# Swap by swap: an antibody Fv against a TAZ-type domain-containing protein

The target is a TAZ-type domain-containing protein from Agaricomycetes.

Target (residues unprefixed): MCRRIAEGTRWSKCGHFQRHLVVAVMDCNSSHCERSILHPKHCREPTCLKNYGPDVQKDIDTVKDDCFQCRAAAARTPPS

Starting Fv (H: heavy, L: light, each numbered sequentially): VH: QITLKESGPTLVKPTQTLTLTCTFSGFSMTEDYVQVSWIRQPPGKALEWLASILGDDSKFYNPSLKSRLTVTKDTSKNQVVLTMTNMDPVDTATYYCARRRASYLGYWGQGTLVTVSS VL: DIQMTQSPSSLSTSVGDRVTITCRASQDIDDDLAWYQQKPGKAPKLLIYDASKLQSGVASRFSGSGSGTDFTFTISSLQPEDVATYFCQQYIIIEYTFGQGTKLEIK

This is the structural model for those sequences.
């Protein structure tokens, strides 16, 4: 299946990826994938795949801290 | 007519491994693009996607649970099997298998409740 | 992952009323959004796909709209049989995520 290439920030303390934007699509070259350039334009197969696979993560920035989602989760979680 | 049915234990003790089987009819996983998915729902809570397997044997897992999950298929038996290790009371939920229609989940099994309790 | 946030969490209204439920995605999902109805003890039932397309056999009082990040589900005139939990699901990526649901009740 096709995959989106997403650029973002790596938060190295928690290891999480913060996505900024999708910059490209990696084509799977399958006629059964609606996202692929090889998909027939007049295809009416109801079972052709429309999903992207998991994003391909491209780190364009790194921050030595926990991400905002991890900080927010720690603030909401009871200490016990 | 497409049907799916979940089967497996209804009671599991903490730390045990859960194995669930989805038996289906009206379609086959011989085609690369056919997809069966596992979804769970704790009582009174949101649905959570667990895993998917395609006819080409591609496998996708919920990243937060990936280390505990394995999905496999037996195409000749029309079965998909989910294994989830180290069960905990928070894993108590109804477990569904579903088949994709286009990209959304158009065909669902009836679900099976799995209780995790000492 | 793509977070799906529904509003409201619950709703109590009268037969014949117009019902509106919203769903917000944490990123652009185009129109790759489904709406489901779930009654207690039952599997979810697909009502709307591709944000606005009515599934075959579903009553015409159900509708959906939106694209990108903001989506709306509407019941034009509430019927007694519509008491259920409703939720959205994104499918732009194979890592499916669901809204937390909206419990709909009749006063």
């Amino acid at each position: 299946m096709c995959r989106r290439i997403a650029e973002g920030t790596r938060w190295s303390k928690c290891g999480h990826f913060q996505r900024h934007l999708v910059v490209a699509v990696m084509d799977c070259n399958s006629s059964h994938c609606e996202r692929s350039i090889l998909h027939p334009k007049h295809c009416r197969e109801p079972t052709c795949l429309k999903n992207y696979g998991p994003d391909v993560q491209k780190d364009i920035d790194t921050v030595k801290d926990d991400c905002f989602q991890c900080r927010a989760a720690a603030a909401r979680t009871p200490p016990s | 007519q497409i049907t799916l049915k979940e089967s497996g234990p209804t009671l599991v003790k903490p730390t045990q491994t859960l194995t669930l089987t989805c038996t289906f009819s009206g379609f086959s996983m011989t085609e690369d693009y056919v997809q069966v998915s596992w979804i769970r729902q704790p009582p009174g809570k949101a649905l959570e996607w667990l895993a998917s397997i395609l006819g080409d044997d591609s496998k996708f897992y919920n990243p937060s649970l990936k280390s505990r999950l394995t999905v496999t298929k037996d195409t000749s038996k029309n079965q998909v099997v989910l294994t989830m290790t180290n069960m905990d009371p928070v894993d108590t939920a109804t477990y569904y298998c579903a088949r994709r229609r286009a990209s959304y989940l158009g065909y669902w099994g009836q679900g099976t409740l799995v209780t995790v309790s000492s | 992952d793509i977070q799906m946030t529904q509003s409201p969490s619950s709703l109590s209204t009268s037969v014949g009323d117009r019902v509106t439920i919203t769903c917000r995605a944490s990123q652009d999902i185009d129109d790759d959004l489904a709406w489901y109805q779930q009654k207690p003890g039952k599997a979810p039932k697909l009502l709307i796909y591709d944000a606005s397309k009515l599934q075959s056999g579903v009553a015409s009082r159900f509708s959906g709209s939106g694209s990108g990040t903001d989506f709306t589900f509407t019941i034009s005139s509430l019927q007694p049989e519509d008491v259920a939990t409703y939720f959205c699901q994104q499918y732009i990526i194979i890592e499916y995520t669901f809204g937390q649901g909206t419990k709909l009740e009749i006063k």

All structures and binding changes here are computed by modelling and evaluating each interface, not measured.

## Round 1: H:R101->E + L:Y91->H

H:R101->E + L:Y91->H gives a predicted gain over the starting design and becomes the reference, the design that new swaps build on and are compared with. In CDR-H3, H:R101 only grazes P46, whereas the glutamate rests against it. In CDR-L3, the faint contact of L:Y91 with N51 becomes a hydrogen bond from the backbone of L:H91.

The neighbours adjust too: L:Y96 settles against N51, H:S103 rearranges its contacts with K50 and N51, and L:D31 loses its salt bridge to K50. A closer fit around P46 and N51 may explain the gain, but neither swap can be credited alone.

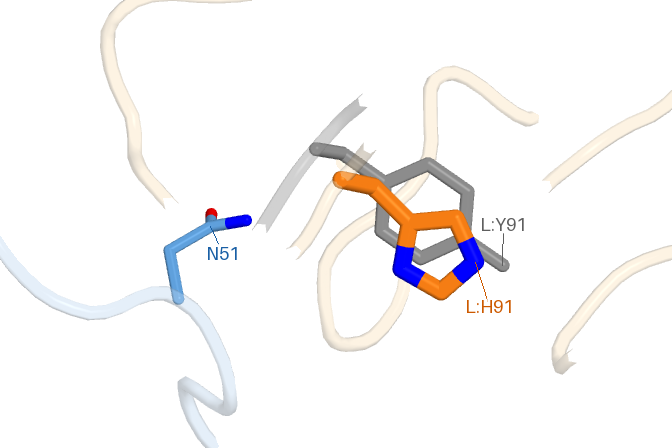
L:Y91->H beside target N51, with the old side chain gray, the new one orange and the target residue blue. The close-ups each come from a single predicted structure, whose polar contacts are dashed; a bond that most other predictions lack is treated as absent in the text.

## Round 2: H:L54->H + L:I92->L

H:L54->H + L:I92->L scores below the reference and is dropped. The Fv docks differently. H:54 moves from the fringe of M1 to lie against target C14 and H16, hydrogen bonding to the C14 backbone. L:92 gives up its packing and backbone hydrogen bond with Y52 and meets K64 instead. The new contacts apparently do not make up for the old ones.

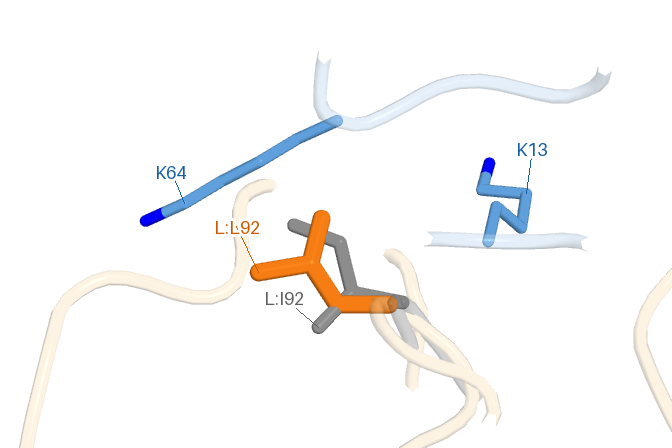
L:I92->L with target K13 and K64, the old binder overlaid on the new pose.

## Round 3: L:D31->G + L:E95->P

L:D31->G + L:E95->P brings a large predicted loss. In the reference, L:D31 has no consistent partner and L:E95 leans on P54. The variant cannot be placed reliably, so its contacts are unknown. Proline might distort CDR-L3, or glycine might loosen CDR-L1.

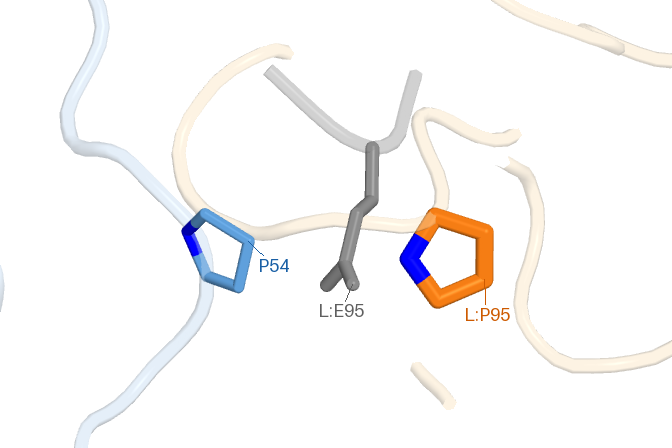
L:E95->P near target P54, the variant overlaid on the reference pose.

## Round 4: H:A102->N + L:D31->Y

With H:A102->N + L:D31->Y, the Fv is predicted to bind much more weakly. H:A102 normally hydrogen bonds, backbone to backbone, with P46 and K50, but this variant yields no trustworthy complex. Both side chains grow, so crowding is possible, though the contacts cannot say which swap is responsible.

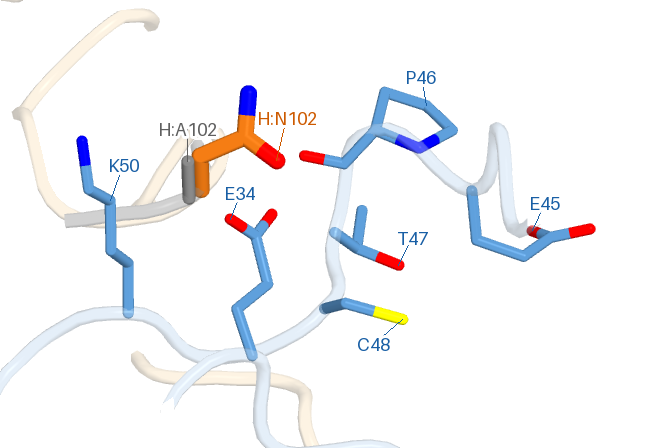
H:A102->N among target E34, E45, P46, T47, C48 and K50, overlaid on the reference pose.

## Round 5: H:S103->G

H:S103->G outperforms the reference in silico and replaces it. The serine sits against K50 and N51 while its backbone hydrogen bonds to N51. Glycine sheds the packing and keeps the bond. Since no contact is added, my inference is that glycine relieves crowding or lets CDR-H3 adopt a more comfortable backbone shape.

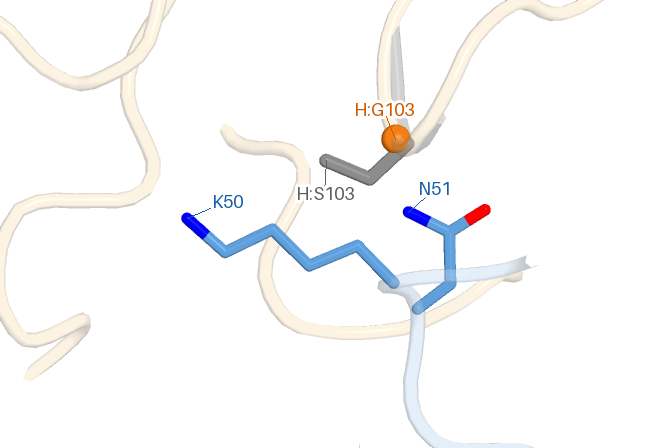
H:S103->G beside target K50 and N51.

## Round 6: H:L54->Q

H:L54->Q is a predicted loss. Leucine only brushes M1, and glutamine makes similarly faint contact with M1 and L49. L:D31 even regains its salt bridge to K50, so the contacts do not explain the drop. A polar amide may simply be a poor neighbour for these greasy side chains.

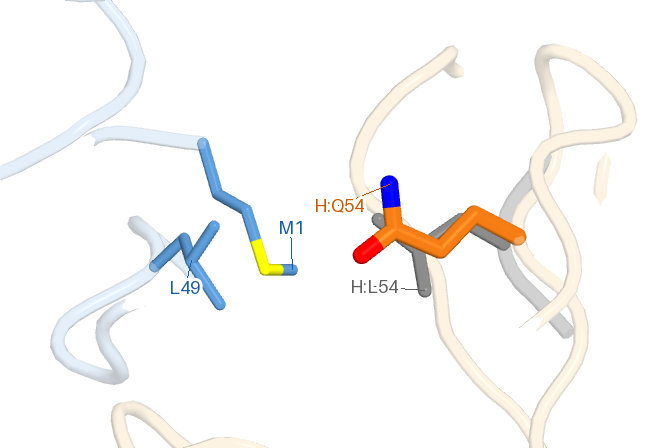
H:L54->Q near target M1 and L49.

## Round 7: L:H91->Q + L:Y96->R

L:H91->Q + L:Y96->R scores far below the reference. Both original residues hydrogen bond to N51, and the tyrosine also lies against it. The variant adopts another pose, in which both replacements merely skim K13. Losing the hold on N51 is a plausible cause, and an added positive charge may be unwelcome near K50.

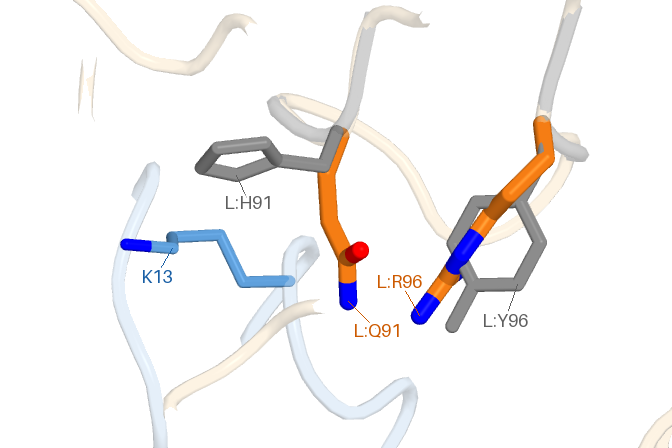
L:H91->Q + L:Y96->R with target K13, the old binder overlaid on the new pose.

## Round 8: H:A102->Y + L:I92->V

H:A102->Y + L:I92->V scores about level with the reference and is not kept. The tyrosine preserves the backbone bonds to P46 and K50, lies along R44, E45 and P46, and hydrogen bonds to the R44 backbone. Valine engages Y52 just as isoleucine does. Nearby, H:V34 gains contact with T47, and H:E101 with P46. Either the extra contacts are worth little or the swaps offset each other.

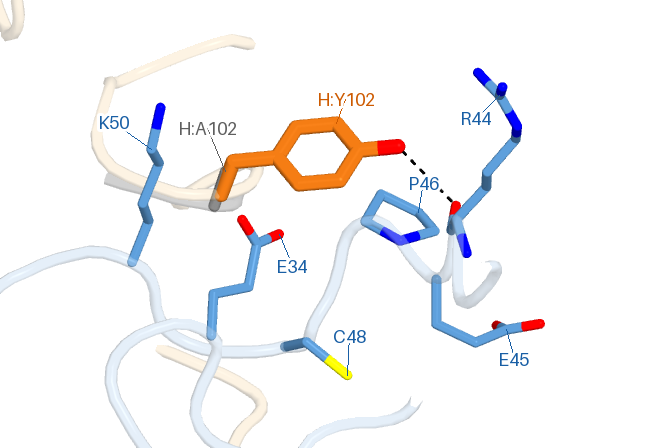
H:A102->Y among target E34, R44, E45, P46, C48 and K50.

## Round 9: H:F60->L + L:D28->N

H:F60->L + L:D28->N underperforms heavily in silico. In the reference, the H:F60 ring covers M1 and P54, while L:D28 hardly reaches R4. No dependable docking emerges for the variant. Losing the broad aromatic face is the likelier culprit, although the pair also removes a negative charge.

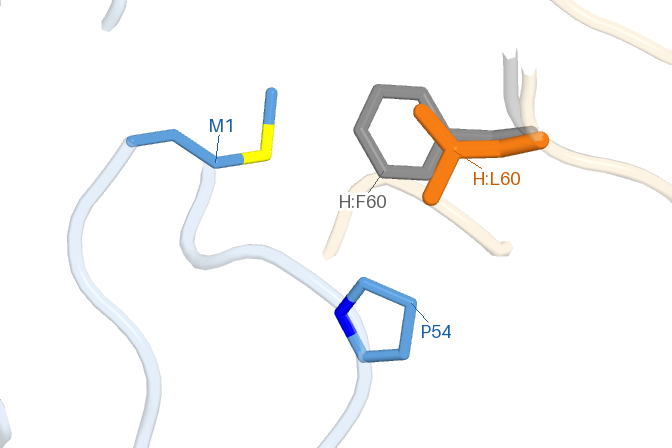
H:F60->L with target M1 and P54, overlaid on the reference pose.

## Round 10: L:H91->N + L:I94->L

L:H91->N + L:I94->L produces a large predicted loss. Beforehand, the L:H91 backbone bonds to N51, and L:I94 nestles against M1, G53 and P54 while pairing with the Y52 backbone. Afterwards, the placement of the Fv is uncertain. Side chains help position a loop, so even a shifted methyl branch could disturb its backbone bonds, but either swap may be at fault.

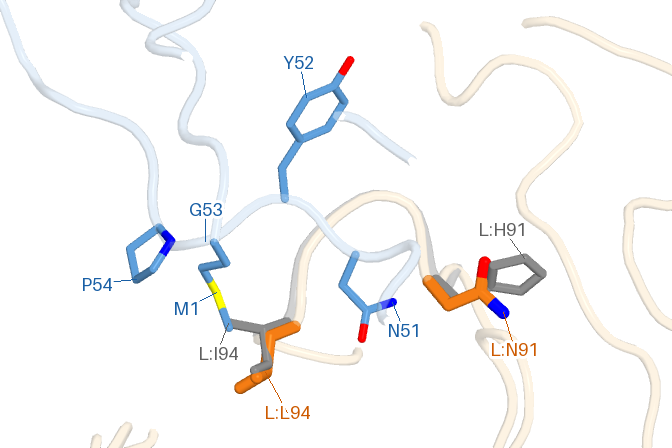
L:H91->N + L:I94->L with target M1, N51, Y52, G53 and P54, overlaid on the reference pose.

## Round 11: L:D32->N

The L:D32->N variant is predicted to bind far more weakly. This CDR-L1 aspartate forms salt bridges with R35 and K50, and without it the model finds no convincing arrangement. Asparagine is nearly the same size but neutral, so this lone swap points strongly to the negative charge as what matters.

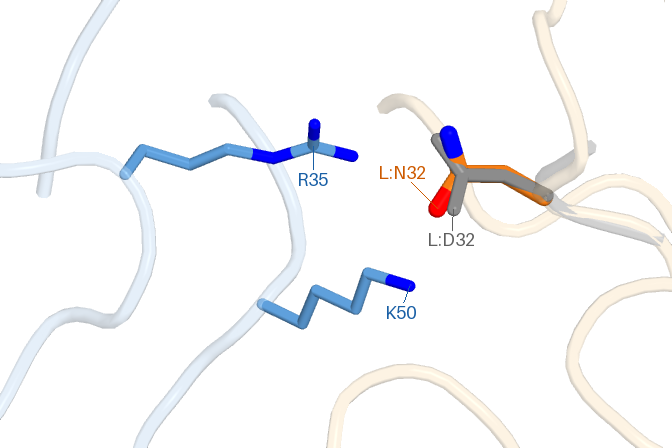
L:D32->N with target R35 and K50, overlaid on the reference pose.

## Round 12: H:L54->M

H:L54->M leaves predicted binding essentially unchanged, so leucine stays. This CDR-H2 position trades a glancing contact with M1 for packing against L49, while L:I94 loses contact with M1. Set beside the glutamine result, that suggests a preference for a nonpolar side chain.

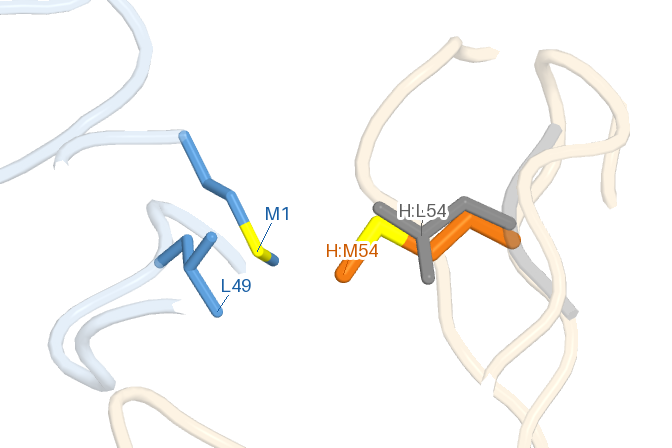
H:L54->M near target M1 and L49.

## Round 13: H:M29->L

H:M29->L performs on a par with the reference in silico and is not adopted. Neither residue at this CDR-H1 position holds a lasting contact with the target, so a conservative hydrophobic swap presumably has little to alter.

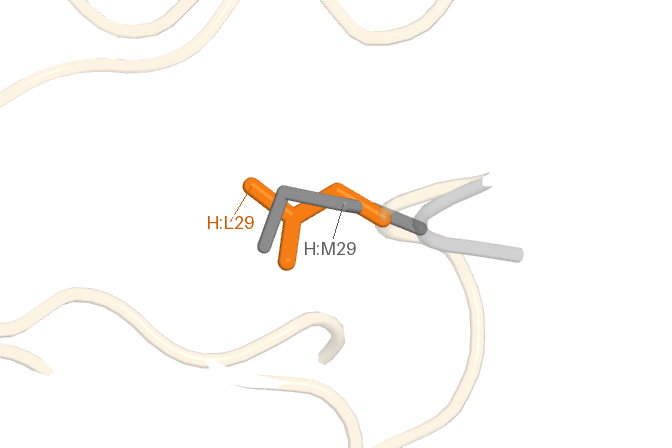
H:M29->L, with no target residue close enough to draw.

## Round 14: H:Y33->S

H:Y33->S scores about the same as the reference, which keeps its tyrosine. The ring rests on target H32 and T47, whereas serine hydrogen bonds to the T47 backbone. The new polar contact may compensate for the lost surface.

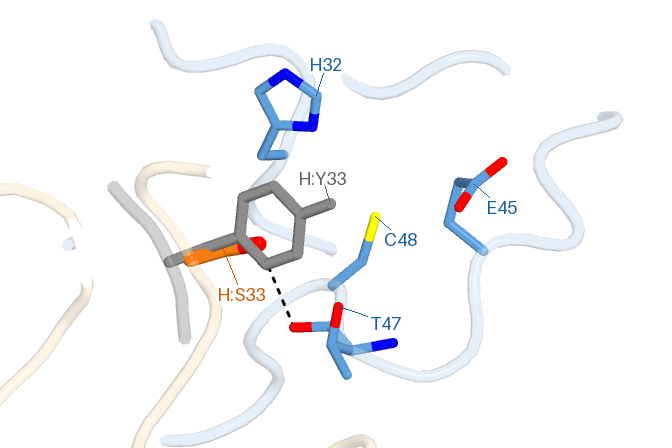
H:Y33->S with target H32, E45, T47 and C48.

## Round 15: H:F60->N + L:D50->E

For H:F60->N + L:D50->E, the predicted loss is large. The Fv shifts to a different pose, with H:60 leaving M1 and P54 to touch G15 and bond to its backbone. L:D50 forms a salt bridge with K50, but the longer glutamate finds no stable partner. Lost hydrophobic cover, a misplaced charge or both could be responsible.

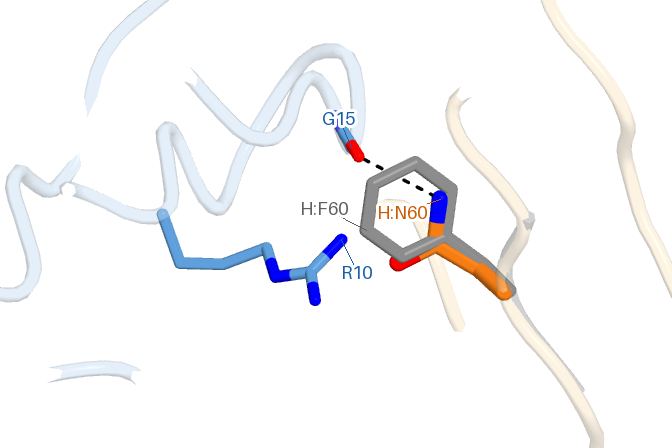
H:F60->N with target R10 and G15, the old binder overlaid on the new pose.

## Round 16: H:A102->S + L:I93->Y

With H:A102->S + L:I93->Y, the Fv is predicted to bind more tightly and becomes the reference. Serine retains the backbone bonds to P46 and K50 and adds a hydrogen bond to E34. L:I93 only skirts R4, N51, Y52, G53 and D55, while tyrosine lies against Y52 and D55 and hydrogen bonds to R4, R19 and D55.

Elsewhere, L:Q27 releases its bond to R4 and its packing against R19, L:I94 trades G53 for N51, and H:V34 meets T47. Both new hydroxyls seem well suited to their charged neighbours, so the gain cannot be assigned to one.

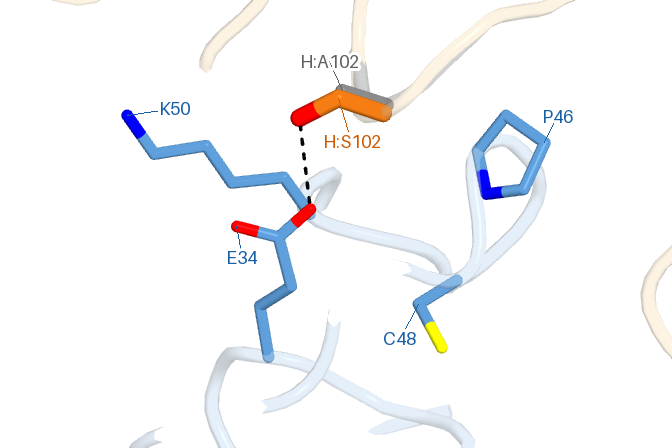
H:A102->S with target E34, P46, C48 and K50.

## The final design

The best design carries H:R101->E + H:A102->S + H:S103->G + L:Y91->H + L:I93->Y. It scores far above the start, and its interface is modelled with confidence.

Final Fv: VH: QITLKESGPTLVKPTQTLTLTCTFSGFSMTEDYVQVSWIRQPPGKALEWLASILGDDSKFYNPSLKSRLTVTKDTSKNQVVLTMTNMDPVDTATYYCARRESGYLGYWGQGTLVTVSS VL: DIQMTQSPSSLSTSVGDRVTITCRASQDIDDDLAWYQQKPGKAPKLLIYDASKLQSGVASRFSGSGSGTDFTFTISSLQPEDVATYFCQQHIYIEYTFGQGTKLEIK

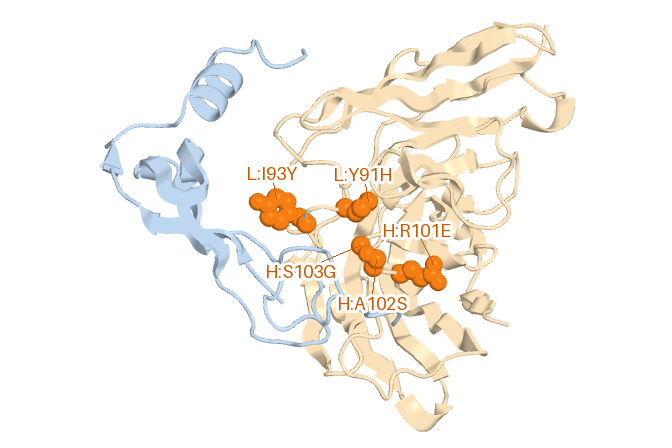
The whole final complex, with the target pale blue, the binder pale orange and the side chains that differ from the start as orange spheres.

## What this target wants

The predictions favor CDR3 loops that grip the target's P46 to P54 loop, largely through backbone hydrogen bonds. H:R100 and H:S102 hold the P46 to K50 stretch, H:G103, L:H91 and L:Y96 converge on N51, and L:I92 and L:I94 pair with Y52.

The clearest side-chain preferences come from lone swaps: aspartate at L:32 facing R35 and K50, glycine at H:103, and a nonpolar residue at H:54. Paired swaps more tentatively support an aromatic H:60 over M1, aspartate at L:50 for K50, a beta-branched L:92, H:E101 with L:H91, and H:S102 with L:Y93. H:29 and H:33 tolerate the swaps tried.

The model argues against neutralizing L:32 or making H:54 polar. It also suggests caution with replacing L:D31, L:H91, L:I94 or L:Y96, or putting proline at L:95, although each of those large predicted losses involves a second swap.